Designing a minibinder for indole-3-glycerol-phosphate synthase

A tryptophan on a surface loop is the most distinctive residue of this site, which also offers leucines and several charged side chains. The target is indole-3-glycerol-phosphate synthase from the Parcubacteria group, possibly just one domain of it. All structures and outcomes here come from computational prediction, and real binding may differ.

Target sequence: MYKNIKIIAEVKTQSPFGYKSDNTWNELFKVANKIGDIISIHTDDRWGGSFDLIKKARSLTKKPILAKGIHERDEDIQKAIDAGADWVLVVGRIPRVHLEKCLIEPLTLQELKNIPESYKAVWNSRDLLNGKFKKESFEEARGLFKGWLCQASNIKTVDDIKKGAEAVLVGTYLLDFEKSVSYTQINSKYIG

The starting binder, with 63 residues in three helices: VDPKLLAFYRRYIRRVIRQGAAEARRQRARGELKQSPYEFVFDYAMNIAGSEDALRAIVREYM

The two are predicted to dock like this:
């Protein structure tokens, strides 16, 4: 059931794993701003992002903005906030600043187990190094982590949303996902 | 593989190894460590990294 699940709609024009959108940043942003409860904007140029695009997004929407990126240093977190982000993704570590504004993305299930339940986490099913899907499932992650958990990657339609997701992060298949939201509203009544 | 992503992954693994070493020291202090510190850290990092080949390359360089 997805009715109470937050949609984090991601503007992604490319990836280092071969993905290249047929749509411009502006076209993807329009869709993301339409369907997202939160708009995810990449800060890394390998995903077609920049911190300046956070500033641009801030001028175009009043919706919350998630800065999507590795943000390996605490200064990257501050830079995203200064650019206008409301939330900041952090990969592979727990930051020492602005933790209340961070979503933590572990690379493995063991790392996820070490995240305190009071923090917000993202289980990303795509491997950061090779771009392939991880062996470990969202269901395994949900079983290990008792806090707020977002399901990320390989979400094409609303049918891909797993039980227990607090949010979904949709990037590559944003346009397919938009279509599926409309179809589900017409043909489905759920109690979640 | 993108060189900057590989460099990030290597730094991530080094941080994991340091975390494993700290955990091994804590368990030894409590009399709970069942392996050598090296074996514990290797197993800890293997569990987190998910790739034996990449981990072995990084562990050889770091340790």
């Amino acid at each position: 059931m997805y009715k109470n699940i937050k949609i984090i709609a991601e503007v992604k024009t490319q990836s280092p794993f071969g993905y290249k959108s047929d749509n411009t940043w502006n076209e993807l942003f329009k869709v993301a701003n339409k369907i997202g409860d939160i708009i995810s904007i990449h800060t890394d140029d390998r995903w077609g992002g920049s911190f300046d695009l956070i500033k641009k997004a801030r001028s175009l929407t009043k919706k919350p903005i998630l800065a999507k990126g590795i943000h390996e240093r605490d200064e990257d977190i501050q830079k995203a906030i200064d650019a206008g982000a409301d939330w900041v993704l952090v990969v592979g570590r727990i930051p020492r600043v602005h933790l209340e504004k961070c979503l933590i993305e572990p690379l493995t299930l063991q790392e996820l187990k070490n995240i305190p339940e009071s923090y917000k986490a993202v289980w990303n099913s795509r491997d950061l190094l090779n771009g392939k899907f991880k062996k470990e499932s969202f269901e395994e992650a949900r079983g290990l982590f008792k806090g707020w958990l977002c399901q990320a990657s390989n979400i094409k339609t609303v049918d891909d949303i797993k039980k227990g997701a607090e949010a979904v992060l949709v990037g590559t298949y944003l346009l397919d996902f938009e279509k599926s939201v409309s179809y589900t509203q017409i043909n489905s009544k759920y109690i979640g | 593989v993108d060189p900057k992503l590989l460099a990030f992954y290597r730094r991530y693994i080094r941080r994991v190894i340091r975390q494993g070493a700290a955990e091994a020291r804590r368990q030894r202090a409590r009399g709970e460590l069942k392996q050598s510190p090296y074996e514990f850290v290797f197993d800890y990092a293997m569990n987190i990294a998910g790739s034996e080949d990449a981990l072995r390359a990084i562990v050889r360089e770091y340790m």

That tryptophan, the target's Trp47, touches Leu5 in the binder's first helix. Each candidate below adds a mutation to the incumbent, the best binder so far, and is compared with it.

1. Binder Tyr12, in the first helix, rests against the target's Gly92, Leu107 and Glu111 and hydrogen-bonds to Glu111. Is the Y12L candidate predicted to be the better binder? No, it is predicted to be far worse, and the model can no longer place it with confidence. Leucine keeps some hydrophobic bulk but has neither the flat ring nor the hydroxyl. Either loss could be responsible, since this mutation does not separate them.

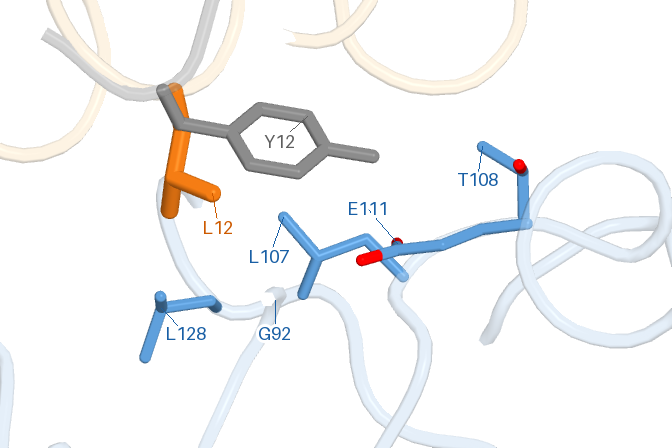
Y12L with target Gly92, Leu107, Thr108, Glu111 and Leu128, showing the old side chain in gray, the new one in orange and target residues in blue. Only one of the repeated predictions is pictured each time, with dashes for its possible hydrogen bonds; some don't hold up in repeat predictions, and the text doesn't count them.

2. Phe42, in the binder's second helix, makes no lasting contact with the target. Is F42R good or bad for predicted binding? Neither. The arginine also stays clear of the target, which may explain why so drastic a change in chemistry matters so little.

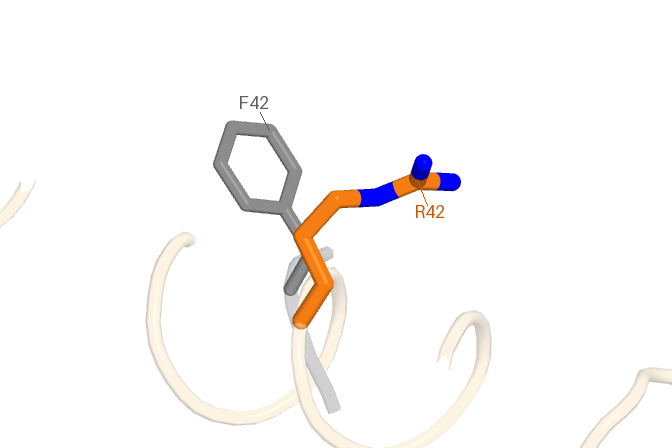
F42R, with no target residue near enough to draw.

3. Arg11, in the binder's first helix, lies against the target's Glu72 and forms a salt bridge with it. Where does R11W land relative to the incumbent? Far below it in the prediction, with no reliable bound arrangement. Tryptophan cannot pair with a carboxylate as a charged arginine does, and its rigid rings may also fit poorly where a flexible chain lay.

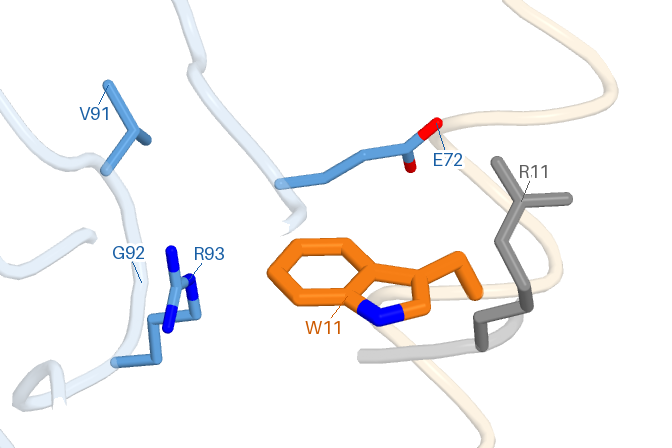
R11W with target Glu72, Val91, Gly92 and Arg93.

4. Tyr38, in the binder's second helix, has no stable contact with the target. Would the binder be expected to bind better or worse after Y38R? Far better, and this candidate becomes the incumbent. Arg38 makes no steady contact either, but binder Tyr9 now packs against the target's Leu128 and hydrogen-bonds to its backbone and to Asp127. The effect appears indirect, perhaps a change in how the helices settle, though the contacts do not reveal the mechanism.

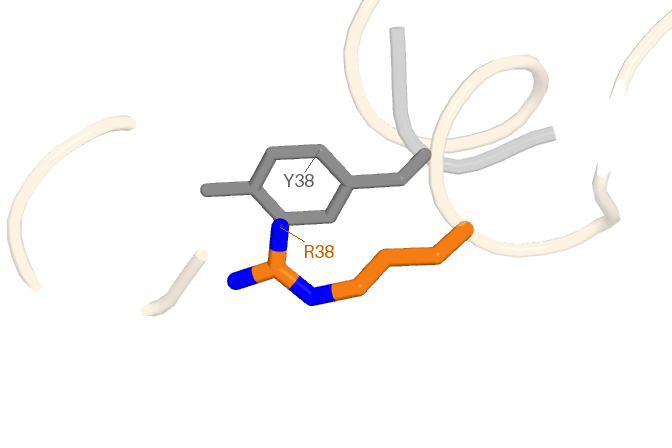
Y38R, with no target residue within drawing range.

5. In the incumbent, Leu55 of the third helix nestles against the target's Leu107. How does L55R affect recognition of the target? Predicted recognition suffers. Arg55 forms a salt bridge with Asp127, and binder Ile48 gains contact with Gln110. However, binder Tyr9 loses its hydrogen bonds to the backbone of Leu128 and Leu129, and Arg11 stops packing against Glu72. The new charge pair apparently cannot make up for the lost leucine contact and the disturbance to the first helix.

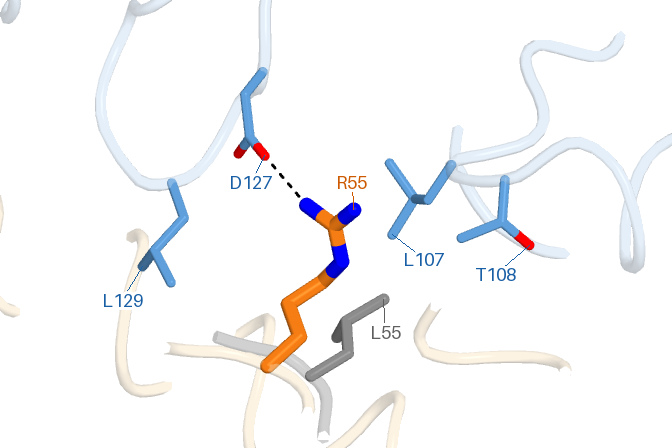
L55R with target Leu107, Thr108, Asp127 and Leu129.

6. Binder Glu52, in the loop before the third helix, touches the target's Thr108 and sits near the like charges of Asp127 and Glu136. Does the model make E52K the better binder? No, the two are comparable. Lys52 keeps the Thr108 contact and forms a salt bridge with Asp127, while binder Arg15 and Ile48 gain packing against Arg93 and Gln110, respectively. But binder Tyr9 loses its bond to the Leu128 backbone, and Leu55 leaves Leu107. The gains and losses plausibly cancel.

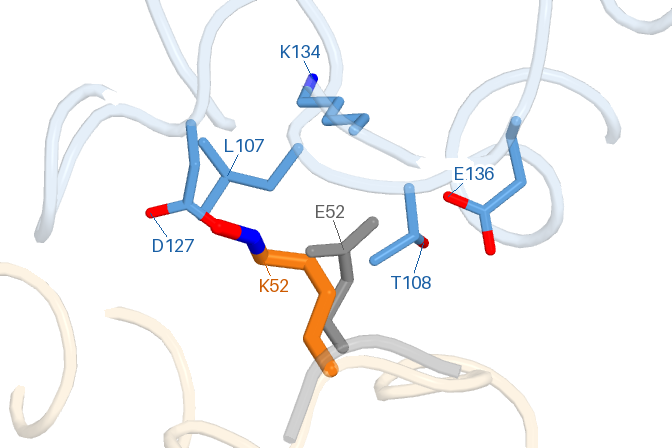
E52K with target Leu107, Thr108, Asp127, Lys134 and Glu136.

7. Asp53, in the binder's third helix, has no persistent target partner in the incumbent. Is D53A expected to be good or bad for binding? Neither good nor bad. Alanine finds no partner either. Binder Tyr9 loses its hydrogen bond to the target's Asp127, which suggests that this bond alone is not decisive.

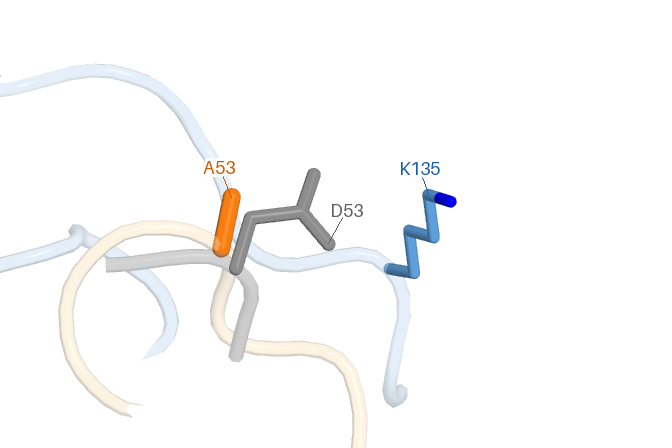
D53A with target Lys135.

8. Lys4, early in the binder's first helix, only grazes the target's Arg46. Where does the prediction put K4D relative to the incumbent? On par. A negative charge near an arginine might seem attractive, but Asp4 makes just as little contact, probably too little for its charge to count.

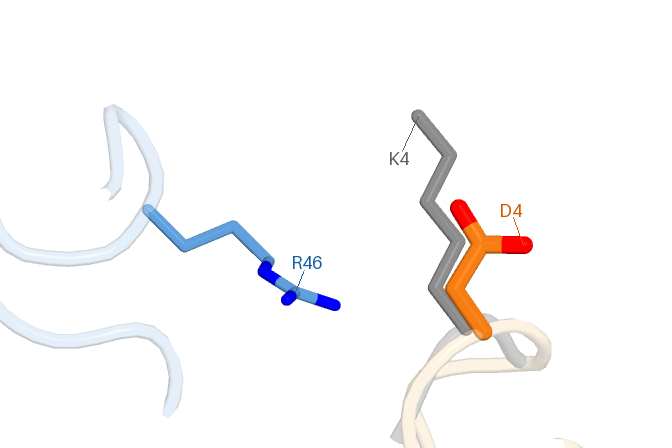
K4D with target Arg46.

9. Arg15, in the binder's first helix, donates a hydrogen bond to the backbone of the target's Gly92. Should binding be better or worse after R15E? Neither, it is predicted to be similar. Glu15 has no steady target contact, while binder Glu52 now touches Lys134. The bond to Gly92 seems dispensable, perhaps because water can readily take its place.

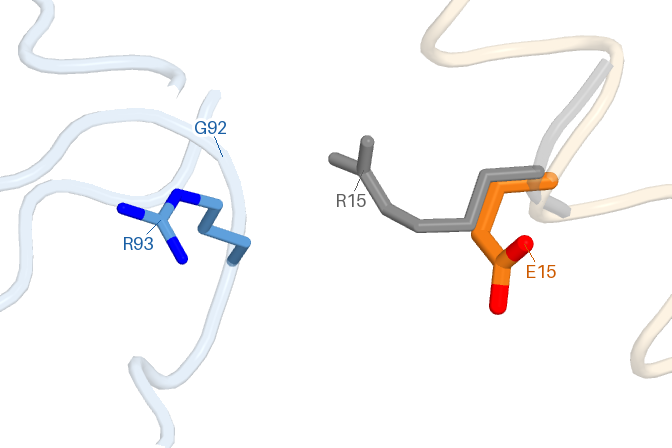
R15E with target Gly92 and Arg93.

10. Binder Glu52 still lies against the target's Thr108, close to the acidic Asp127 and Glu136. What does E52N do to recognition? It improves in the model, and the candidate becomes the incumbent, carrying Y38R+E52N. Asn52 gives up the Thr108 contact and hydrogen-bonds to Asp127. Relief of repulsion is probably only part of the reason, since lysine also removed the negative charge without a net gain. The short, neutral amide seems to engage Asp127 without displacing neighboring contacts.

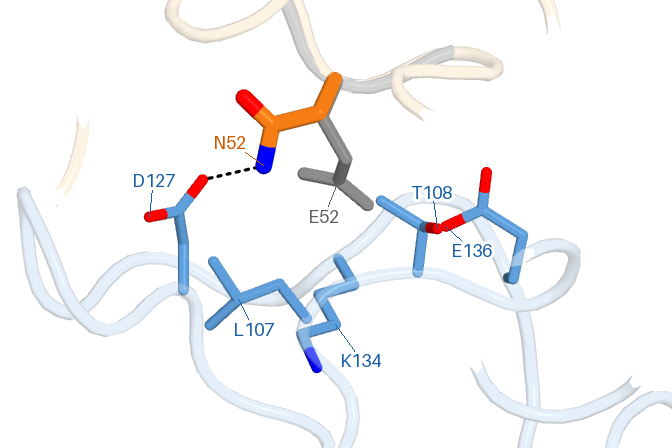
E52N with target Leu107, Thr108, Asp127, Lys134 and Glu136.

11. Binder Lys4 remains in marginal contact with the target's Arg46. Is K4Q predicted to bind better than the new incumbent? No, about equally well. Neutral Gln4 likewise only brushes Arg46, so removing the positive charge seems to offer little. Elsewhere, binder Asn47 stops packing against Gln110, at no evident cost.

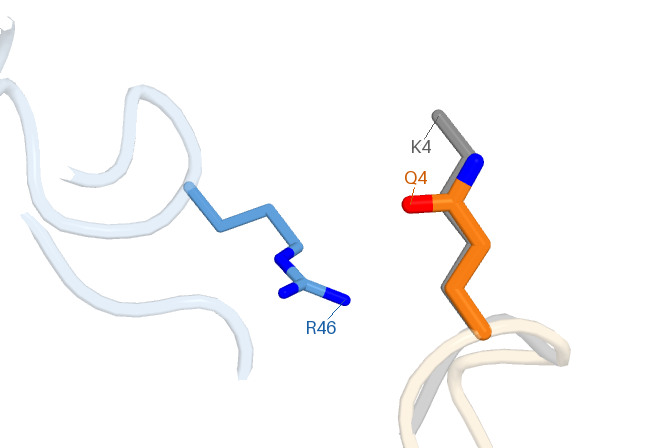
K4Q with target Arg46.

12. Binder Arg15 still reaches the backbone of the target's Gly92. Is R15S good or bad for modelled binding? It makes no clear difference. The short serine holds no contact with the target. Two quite different replacements have now given up this hydrogen bond without penalty, strengthening the inference that it contributes little.

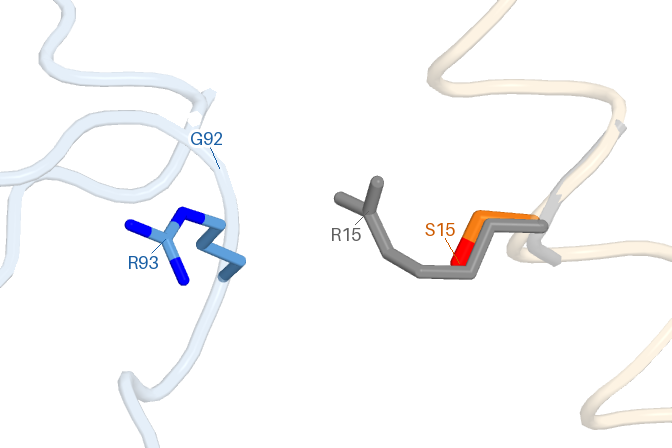
R15S with target Gly92 and Arg93.

13. Binder Lys4 lies at the fringe of the interface, just skimming the target's Arg46. Where does K4E fall against the incumbent? Level with it, by prediction. Glutamate reaches farther than aspartate, yet it too hardly meets Arg46. With positive, neutral and negative side chains all behaving alike, this position appears too peripheral to matter.

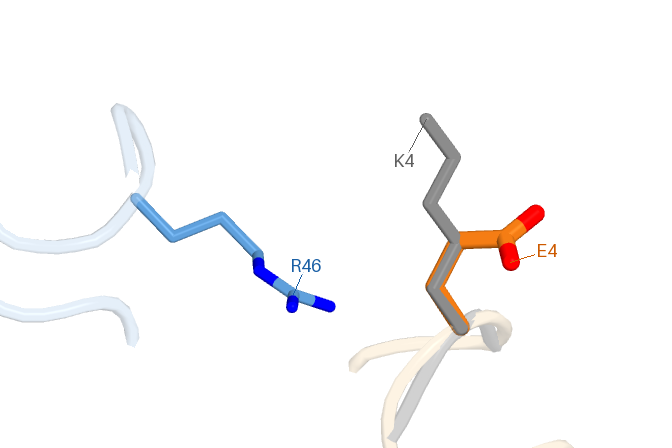
K4E with target Arg46.

14. Binder Leu55 makes a hydrophobic contact with the target's Leu107. Would predicted binding be better or worse after L55A? Worse. Ala55 no longer reaches the target. Binder Tyr9 also loses its bond to the Leu128 backbone, Asn47 its packing against Gln110, and Asp53 a salt bridge that it makes with Lys135 in this incumbent. Since both a small and a long, charged replacement do harm, leucine probably supplies a nonpolar fit that steadies the surrounding contacts.

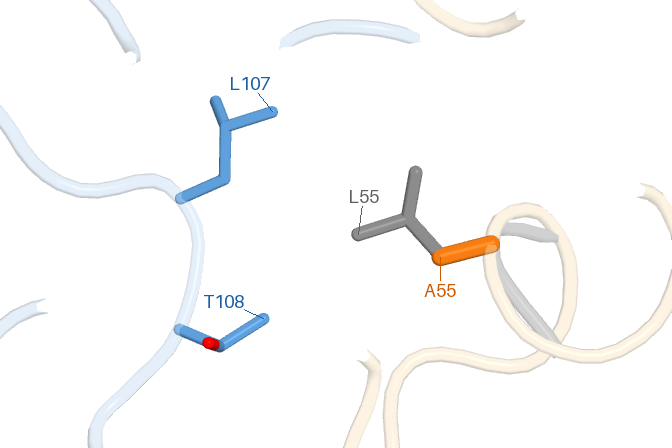
L55A with target Leu107 and Thr108.

15. Val1, at the binder's amino terminus, leans on the target's Leu129. How does V1I change recognition? In the model it looks essentially the same. Isoleucine keeps the contact, and its extra carbon apparently finds nothing more of use to cover.

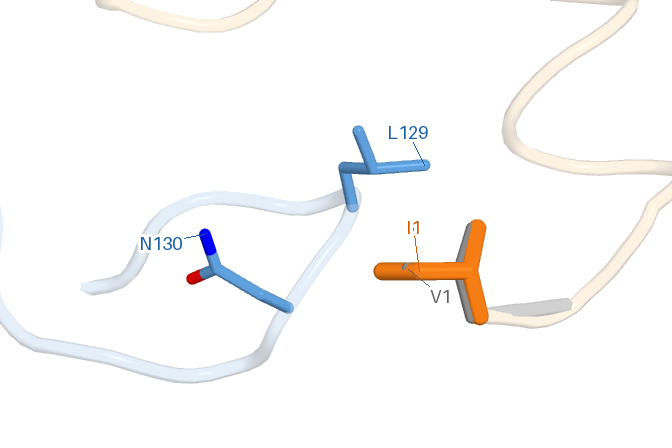
V1I with target Leu129 and Asn130.

16. Ile48, in the binder's second helix, packs against the target's Gln110 and hydrogen-bonds through its own backbone to Thr108. Is I48V predicted to be the better binder? No, it is comparable. Valine loses the Gln110 packing but preserves the backbone bond, suggesting that the trimmed part of the side chain contributes little.

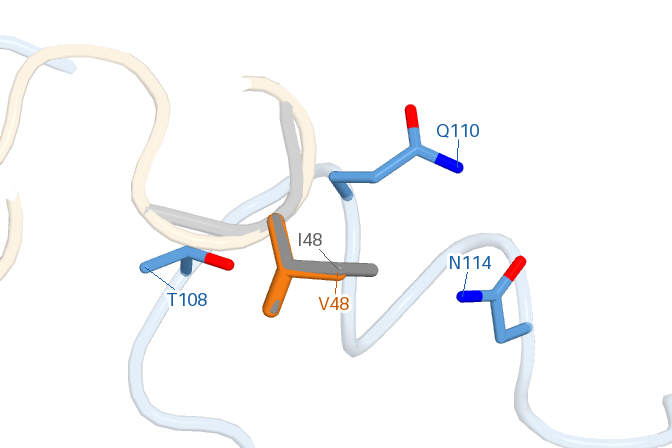
I48V with target Thr108, Gln110 and Asn114.

The best design overall is Y38R+E52N. It is predicted to bind far better than the starting binder, and its interface is modelled with confidence.

Final sequence: VDPKLLAFYRRYIRRVIRQGAAEARRQRARGELKQSPREFVFDYAMNIAGSNDALRAIVREYM

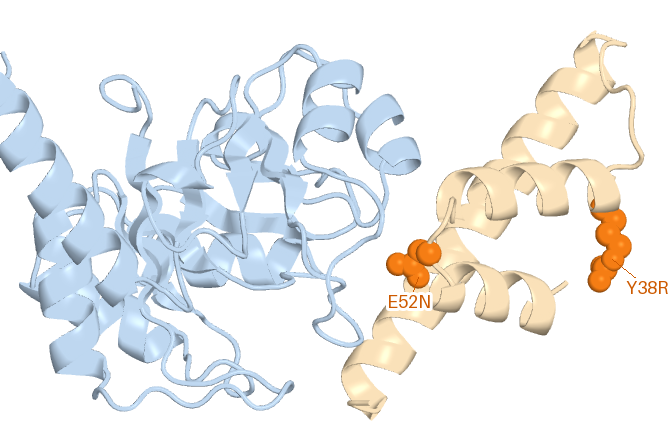
The whole final complex, with the target in pale blue, the binder in pale orange and the side chains that differ from the start as orange spheres.

What does this target want from a binder? The predictions favor a first helix with tyrosine at position 12, packed against the target's Gly92 and Leu107 and bonded to Glu111, and arginine at 11, paired with Glu72. The same helix lays Leu5 against the target's Phe17, Trp47 and Leu128, Phe8 against Ile70, Val91 and Leu128, and Tyr9 along Asp127 to Leu129. Those three binder residues were never mutated, so their importance is inferred from contacts.

Farther along the binder, the predictions favor leucine at 55 against the target's Leu107 and a short, neutral hydrogen-bond donor, asparagine, at 52 beside Asp127. They also prefer arginine to tyrosine at 38, although it makes no steady target contact. Positions 1, 4, 15, 42, 48 and 53 tolerate the changes tried, though 53 was tested only before its salt bridge with Lys135 appeared.

The predictions argue against replacing binder Tyr12 with leucine or Arg11 with tryptophan, shrinking or charging Leu55, and leaving an acid at 52 beside the target's Asp127 and Glu136. They also give no reason to pursue a salt bridge to Asp127 at the expense of the packing and backbone hydrogen bonds around it.